Client: The target is an oxidoreductase from Rhodococcus, possibly a single domain of it: MEGATVRSYDLNEEGGRVVAKDASDAGPGVVEFSRLDITDGDATESLFRSAARELGGIDVLVNIAGLQRSAIAEKITDGLFESIYRVNVLGTIHTNQSAYRIMQSAGTGAIINFGSMSGFTGELANATYGSSKGAVHTWTRTVAREWGPFEIRVNAVLP

The starting design is a 92-residue minibinder: SSKINFIVINVSFGPGKPKEKPEYMSAEELSKLLSSGKSPEELLERMNDLLKKAKNAEERDKAAQSIVVVFIAYLIKNSSDDIQKLIALIVN

Predicted structure:
Amino acid sequence: MEGATVRSYDLNEEGGRVVAKDASDAGPGVVEFSRLDITDGDATESLFRSAARELGGIDVLVNIAGLQRSAIAEKITDGLFESIYRVNVLGTIHTNQSAYRIMQSAGTGAIINFGSMSGFTGELANATYGSSKGAVHTWTRTVAREWGPFEIRVNAVLP
Amino acid sequence: SSKINFIVINVSFGPGKPKEKPEYMSAEELSKLLSSGKSPEELLERMNDLLKKAKNAEERDKAAQSIVVVFIAYLIKNSSDDIQKLIALIVN
């Protein structure tokens, strides 16, 4: 019985290593952690390419990128906006682009982006986060159409 | 029958990115979910229940972290056939 091979990336090094260690006992598959700041496009590209070389390809990207900070609309600062959008939107673009390049070359792949119901319904004091997830929803729909011809499936899930 | 290669991106919590360990489900709770023998559909239901119990953004972050642990553990435990079923349920 084979389990999957998982490369788990997180900016939080201590938490990420604990998650990988705790999950490793579950079965015959392998999980390895590396620290990654997805707002750094070059670091993202480098780490994804290294994983693809070491594993012989990448079949599935699961992007659970989500920075959430509450502020009522009139108190949203440029800094809050920038921090949330760099992670949630730019980070999604970076990880999806790097996965695309590997998967397009392989002729197969699947990308799962985590959105949020907040991107549709709107929640009080959550406009920046919610709008960022709305952007992820639209990004996902668009690249699904563009990358489908390369046998790359791109979908969002809304927890 | 070949193994499936995943990249899973998890993201740090809000401002002040402390070196705090994220609180997520206990080892007993994780063991219970993984040993349940539950279908991929039941696993998704449990993950969704964790999010629904969250009362604010901080609790949602903790629930999301627990979901990452459960999801990765499921991926390394189960067969490629069961993993593909889970992926299919997630995307539709």
């Amino acid at each position: 019985m084979e389990g999957a091979t998982v490369r788990s990336y997180d900016l939080n090094e201590e938490g990420g290593r604990v998650v990988a260690k705790d999950a490793s006992d579950a079965g015959p598959g392998v999980v390895e952690f590396s620290r990654l700041d997805i707002t750094d496009g070059d670091a993202t590209e480098s780490l994804f390419r290294s994983a693809a070389r070491e594993l012989g390809g990448i079949d599935v990207l699961v992007n659970i990128a989500g920075l959430q900070r509450s502020a009522i609309a009139e108190k949203i600062t440029d800094g809050l906006f920038e921090s949330i959008y760099r992670v949630n939107v730019l980070g999604t673009i970076h990880t999806n682009q790097s996965a695309y390049r590997i998967m397009q070359s392989a002729g197969t792949g699947a990308i799962i982006n985590f959105g949020s119901m907040s991107g549709f319904t709107g929640e009080l004091a959550n406009a920046t986060y919610g709008s960022s997830k709305g952007a992820v929803h639209t990004w996902t729909r668009t690249v699904a159409r563009e990358w489908g011809p390369f046998e790359i499936r791109v979908n969002a899930v809304l927890p | 029958s070949s193994k499936i290669n995943f990249i899973v991106i998890n993201v740090s919590f809000g401002p002040g990115k402390p070196k705090e360990k994220p609180e997520y489900m206990s080892a007993e709770e994780l063991s219970k979910l993984l040993s349940s023998g539950k279908s991929p559909e039941e696993l998704l239901e449990r993950m969704n229940d964790l999010l629904k119990k969250a009362k604010n953004a901080e609790e949602r972050d903790k629930a999301a972290q627990s979901i990452v642990v459960v999801f990765i553990a499921y991926l390394i435990k189960n067969s490629s056939d069961d993993i593909q079923k889970l992926i299919a349920l997630i995307v539709n």

Where does it sit?

Consultant: Its first strand pairs with two target strands, around Thr5 to Tyr9 and Val60 to Val62, while its helices cover neighbouring, largely hydrophobic surfaces. Every structure and outcome here is a prediction, not a measurement. Each variant changes the binder and is compared with the reference, the best design so far.

Client: What do Asn10Leu, Lys21Glu and Ile90Leu do together?

Consultant: They are predicted to be severely damaging. Originally, Asn10 pairs with target Tyr9, Lys21 grazes target Glu14, and Ile90 rests on target Ile112. The variant has no reliable placement, so no single change can be blamed.

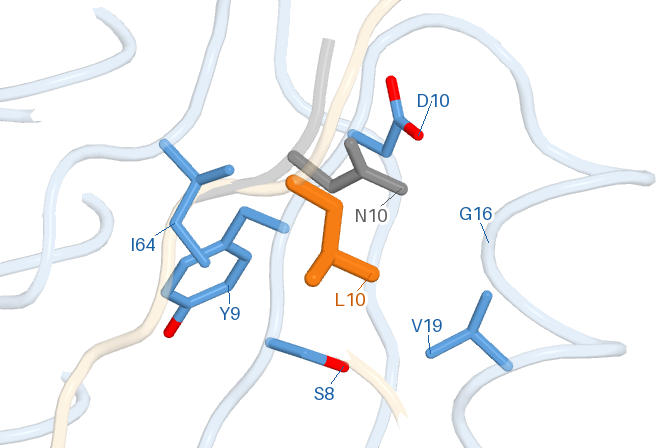
Asn10Leu near target Tyr9 and Asp10, with the old side chain gray, the new one orange and target residues blue, as in every close-up. Only one of the repeated predictions is pictured each time, with dashes for its possible hydrogen bonds; some don't hold up in repeat predictions, and the text doesn't count them.

Client: And Ile90Leu alone?

Consultant: That is predicted to boost binding. Leucine keeps target Ile112, adds Val157 and makes a backbone hydrogen bond to Asn155. Its different branching probably suits this hydrophobic patch. This becomes the reference.

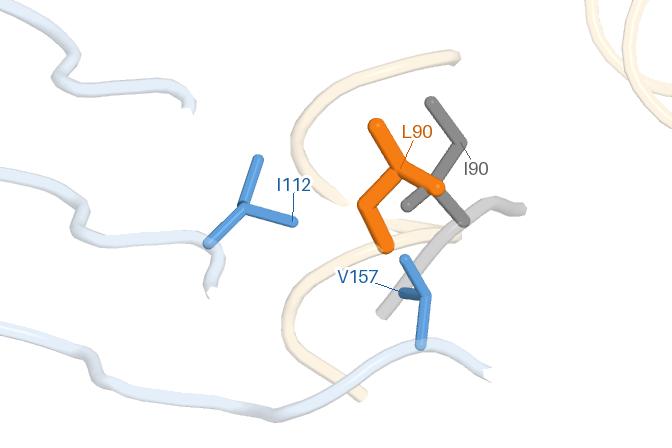
Ile90Leu beside target Ile112 and Val157.

Client: What about Asn10Asp, Leu30Phe and Phe71His?

Consultant: The modelled interface deteriorates sharply, leaving no dependable pose. In the reference, Asn10 hydrogen-bonds to target Asp10, Leu30 touches target Asp22, and Phe71 covers target Val62. Facing acids or a polar ring on a hydrophobic surface could each be responsible.

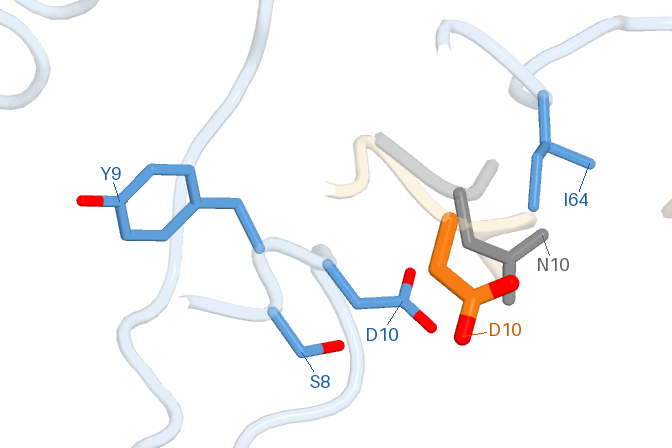
Asn10Asp near target Tyr9 and Asp10.

Client: Asn48Lys with Val91Leu?

Consultant: The pair is predicted to be advantageous and is carried forward. Lys48 only brushes target Pro159, which asparagine rested against. Position 91 keeps target Arg153 and trades Ile112 for Ala110. Leucine's longer reach may help, but neither change is isolated.

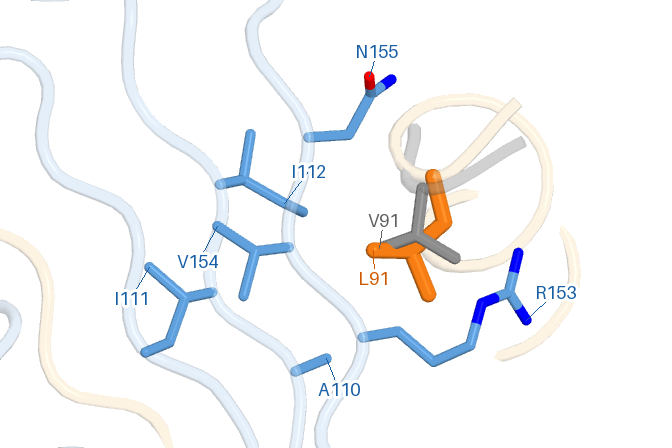
Val91Leu near target Ala110, Ile112 and Arg153.

Client: How do Asn10Ala, Ala57Asp and Ile76Val fare?

Consultant: The modelled interface improves, giving a new reference. Ala10 loses a hydrogen bond to target Asp10 but keeps its backbone pairing. Where Ala57 had no lasting contact, aspartate lies against target Arg69 and hydrogen-bonds to Ser70. Val76 touches less than isoleucine, settling on target Ala23 and Gly29. The new polar contacts are a plausible cause, though credit belongs to the trio.

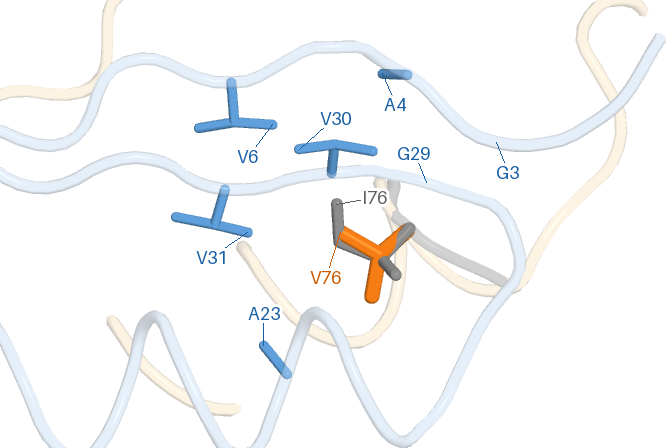
Ile76Val near target Ala23, Gly29 and Val31.

Client: Ile9Phe plus Leu34Arg?

Consultant: They are predicted to diminish binding, so the reference stays. Phe9 reaches target Leu36 but loses Phe48, Leu61, Asn63 and Thr95, suggesting the ring fits isoleucine's pocket poorly. Arg34 gives up target Ala23 and forms a salt bridge with Asp22, which does not rescue the pair.

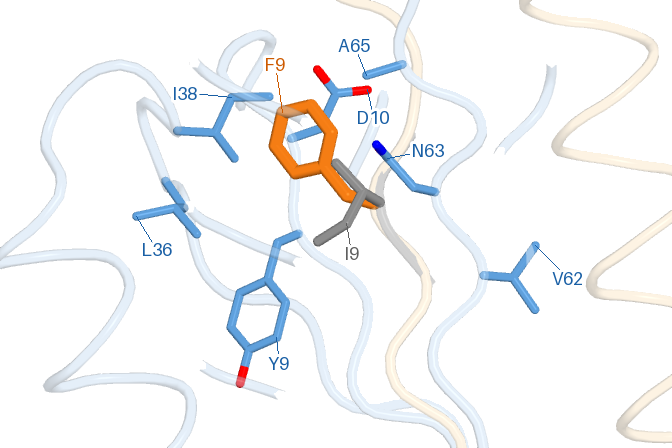
Ile9Phe near target Tyr9, Leu36 and Ile38.

Client: What does Asn78Phe do?

Consultant: It is predicted to be damaging. Either residue makes the same backbone hydrogen bond to target Gly3, so the contacts don't explain the decline.

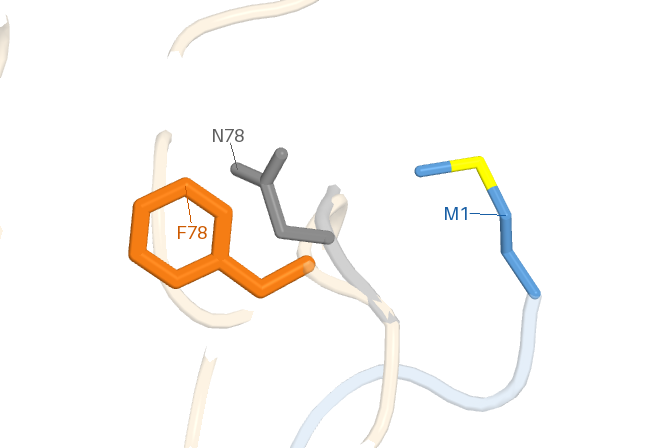
Asn78Phe near target Met1.

Client: Leu51Met?

Consultant: Predicted binding is essentially unchanged, and leucine stays. Methionine leaves target Pro159 and merely skims Gln68, so that proline contact seems dispensable.

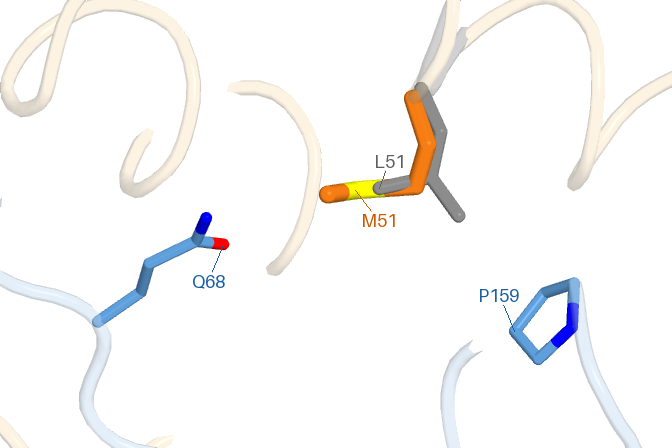
Leu51Met near target Gln68 and Pro159.

Client: And Tyr24Asn?

Consultant: It is predicted to be tolerated, without displacing the reference. Tyrosine lies on target Gly15 and Val19, whereas asparagine hydrogen-bonds to Glu14 and the Gly15 backbone, apparently an even exchange.

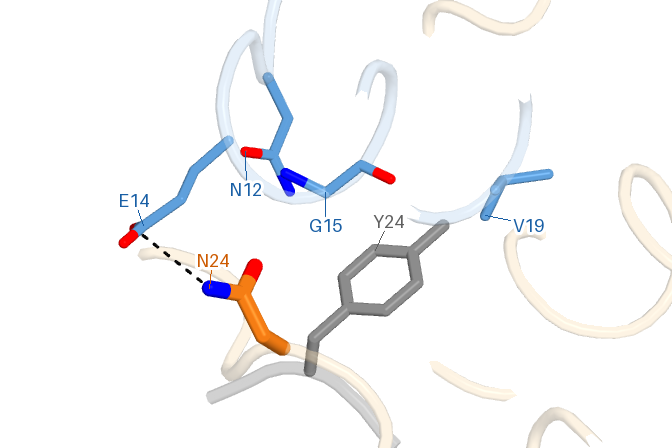
Tyr24Asn near target Glu14, Gly15 and Val19.

Client: What of Ile9Val, Ala64Met and Ser80Gln?

Consultant: The modelled interface holds level, so none is adopted. Val9 loses target Leu61 and Asn63 but keeps its backbone pairing and most of the pocket. Met64 just reaches target Ile64, while Gln80 gains a hydrogen bond to the backbone of target Gly3.

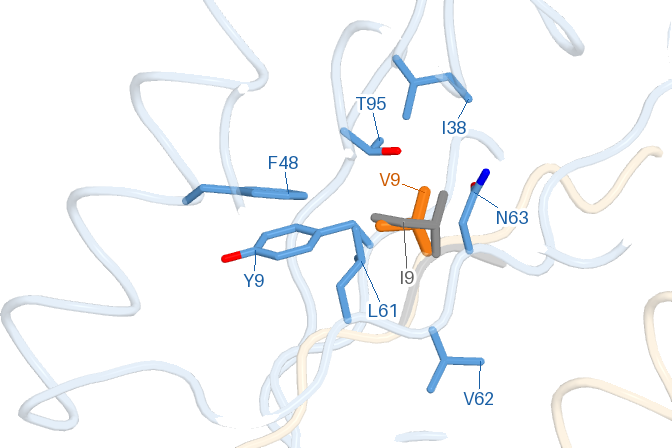
Ile9Val among target Tyr9, Ile38, Phe48 and Thr95.

Client: Leu90Glu?

Consultant: This is predicted to diminish binding greatly. Leucine's contacts with target Ile112, Val157 and Asn155 vanish, and binder Ile83 and Leu91 lose contacts too. A charge is probably unwelcome on this hydrophobic patch.

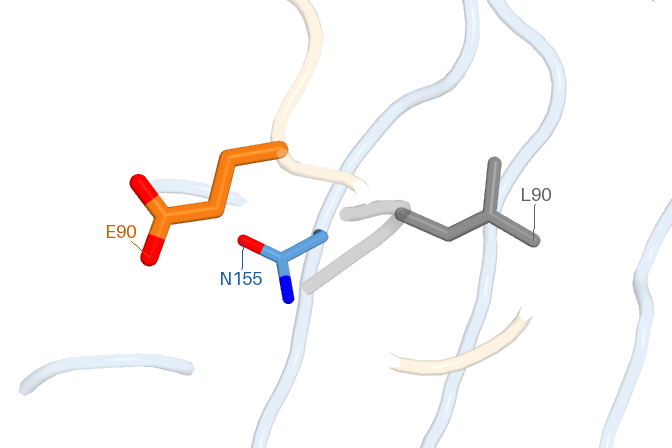
Leu90Glu near target Asn155, with the old binder laid onto the new pose.

Client: How about Phe6Gly, Leu30Ile and Val76Ala?

Consultant: The modelled interface deteriorates badly. Phe6 covered target Ala4, Val6, Val60 and Val62; glycine offers only backbone bonds, and the pose shifts as the strand pairs differently. Ile30 loses target Asp22, and Ala76 keeps Ala23 but touches Gly29 only through its backbone. Removing the ring is the likeliest cause, though it is not isolated.

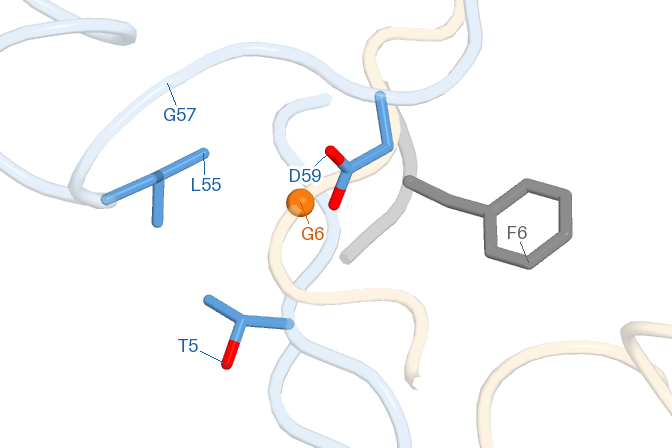
Phe6Gly near target Thr5 and Asp59, with the old binder laid onto the new pose.

Client: Val76Pro with Leu90Ile?

Consultant: Together they are predicted to be highly damaging, and no trustworthy pose emerges. Val76 shares a backbone hydrogen bond with target Gly29, and proline, lacking an amide hydrogen, may disrupt that region or its own helix. Ile90 also undoes an earlier gain.

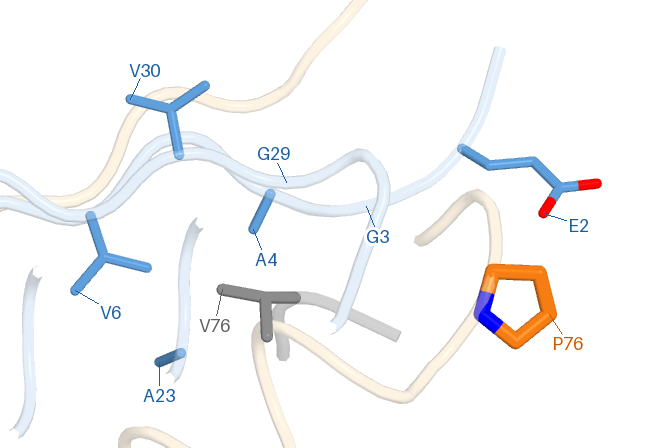
Val76Pro near target Ala23 and Gly29, with the variant laid onto the earlier design's pose.

Client: Ser31Arg and Arg60Ile?

Consultant: Both together are predicted to be tolerated, and the reference stands. Position 31 stays clear of the target. Ile60 still touches target Gln68 but loses arginine's hydrogen bond to Ser70, which therefore seems inessential.

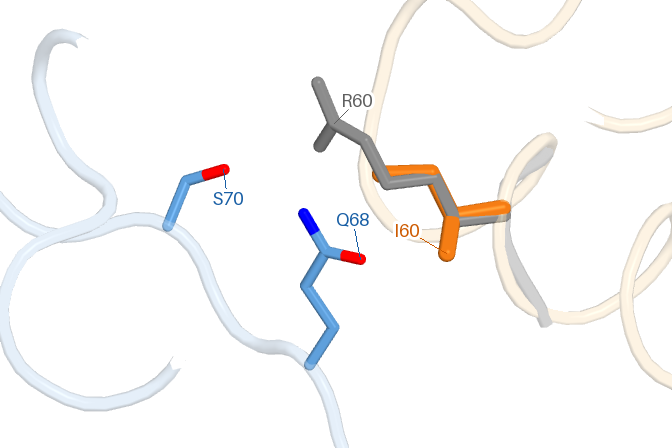
Arg60Ile beside target Gln68 and Ser70.

Client: What follows from Ile9Val, Phe13Glu and Asp61Glu?

Consultant: Predicted binding hardly moves, so they are not kept. Val9 makes fewer contacts but holds target Ile38, Phe48 and Thr95. Position 13 only grazes target Leu11 either way. Glu61 loses aspartate's salt bridge to target Arg69, with no evident net cost.

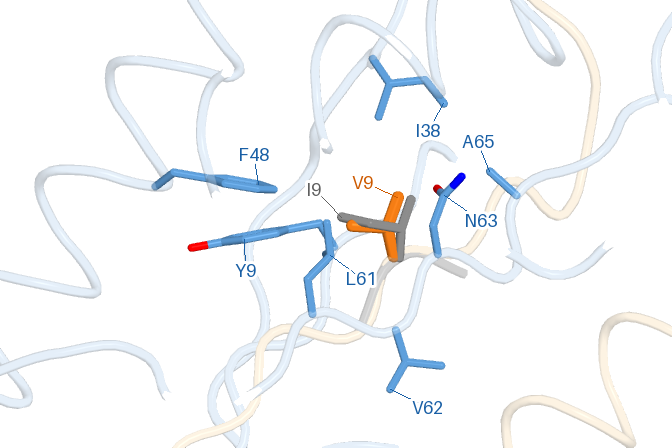
Ile9Val among target Tyr9, Ile38 and Phe48.

Client: Tyr24His?

Consultant: The modelled interface is about as good, and tyrosine remains. The smaller ring keeps target Gly15 and loses Val19, again suggesting an undemanding position.

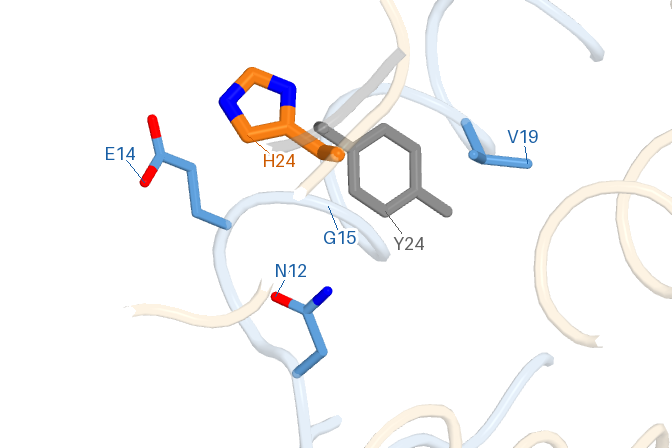
Tyr24His near target Gly15 and Val19.

Client: Lys3Arg, Ile9Val and Ile87Val?

Consultant: The set is predicted to be neutral, leaving the reference in place. Arg3 keeps lysine's hydrogen bond to the backbone of target Pro28 and adds Glu2 and Gly3. Val9 again sheds target Leu61 and Asn63, while Val87 still meets target Val60.

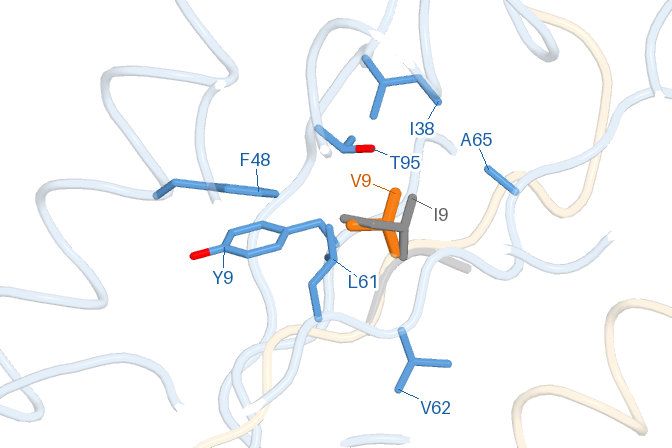
Ile9Val among target Ile38, Phe48 and Thr95.

Client: And Val8Ile with Arg60Gln?

Consultant: That combination is predicted to diminish binding. Ile8 keeps target Val6 and adds Ile64, while Gln60 keeps target Gln68 but loses Ser70. Binder Phe71 loses target Ile64, and binder Leu34 loses target Asp22 and Ala23. Since losing the Ser70 bond was tolerated earlier, crowding by Ile8 is a possible explanation.

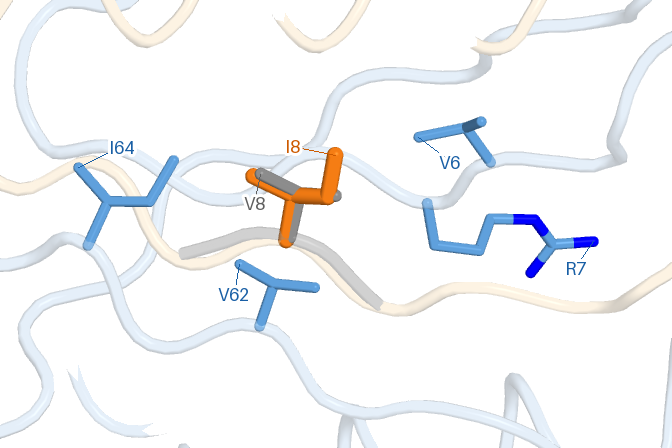
Val8Ile near target Val6, Val62 and Ile64.

Client: Which design comes out best overall?

Consultant: The one carrying Asn10Ala, Asn48Lys, Ala57Asp, Ile76Val, Ile90Leu and Val91Leu. Its modelled interface is confident and far better than the starting one.

Its sequence is: SSKINFIVIAVSFGPGKPKEKPEYMSAEELSKLLSSGKSPEELLERMKDLLKKAKNDEERDKAAQSIVVVFIAYLVKNSSDDIQKLIALLLN

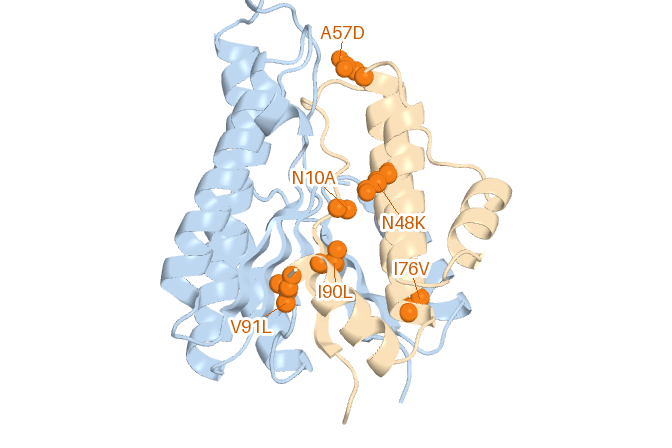
The whole final complex, with the target pale blue, the binder pale orange and side chains that differ from the start as orange spheres.

Client: So what does this target want from a binder?

Consultant: The predictions favor a binder strand, Ile4 to Ala10, paired with target strands on both sides. It carries hydrophobic side chains: Phe6 over target Val6, Val60 and Val62, Ile7 against target Phe48, and isoleucine or valine at 9. Binder Leu90 on target Ile112 and Val157 is the clearest single gain. Ala10, Lys48, Asp57, Val76 and Leu91 are favored as parts of combinations, with Asp57 supplying polar contacts at target Ser70. Binder positions 24 and 51 appear forgiving.

The predictions argue against glutamate at binder position 90 and phenylalanine at 78. Less certainly, because they came with other changes, they disfavor glycine at 6, proline at 76, extra bulk at 8 or 9, and leucine or aspartate at 10.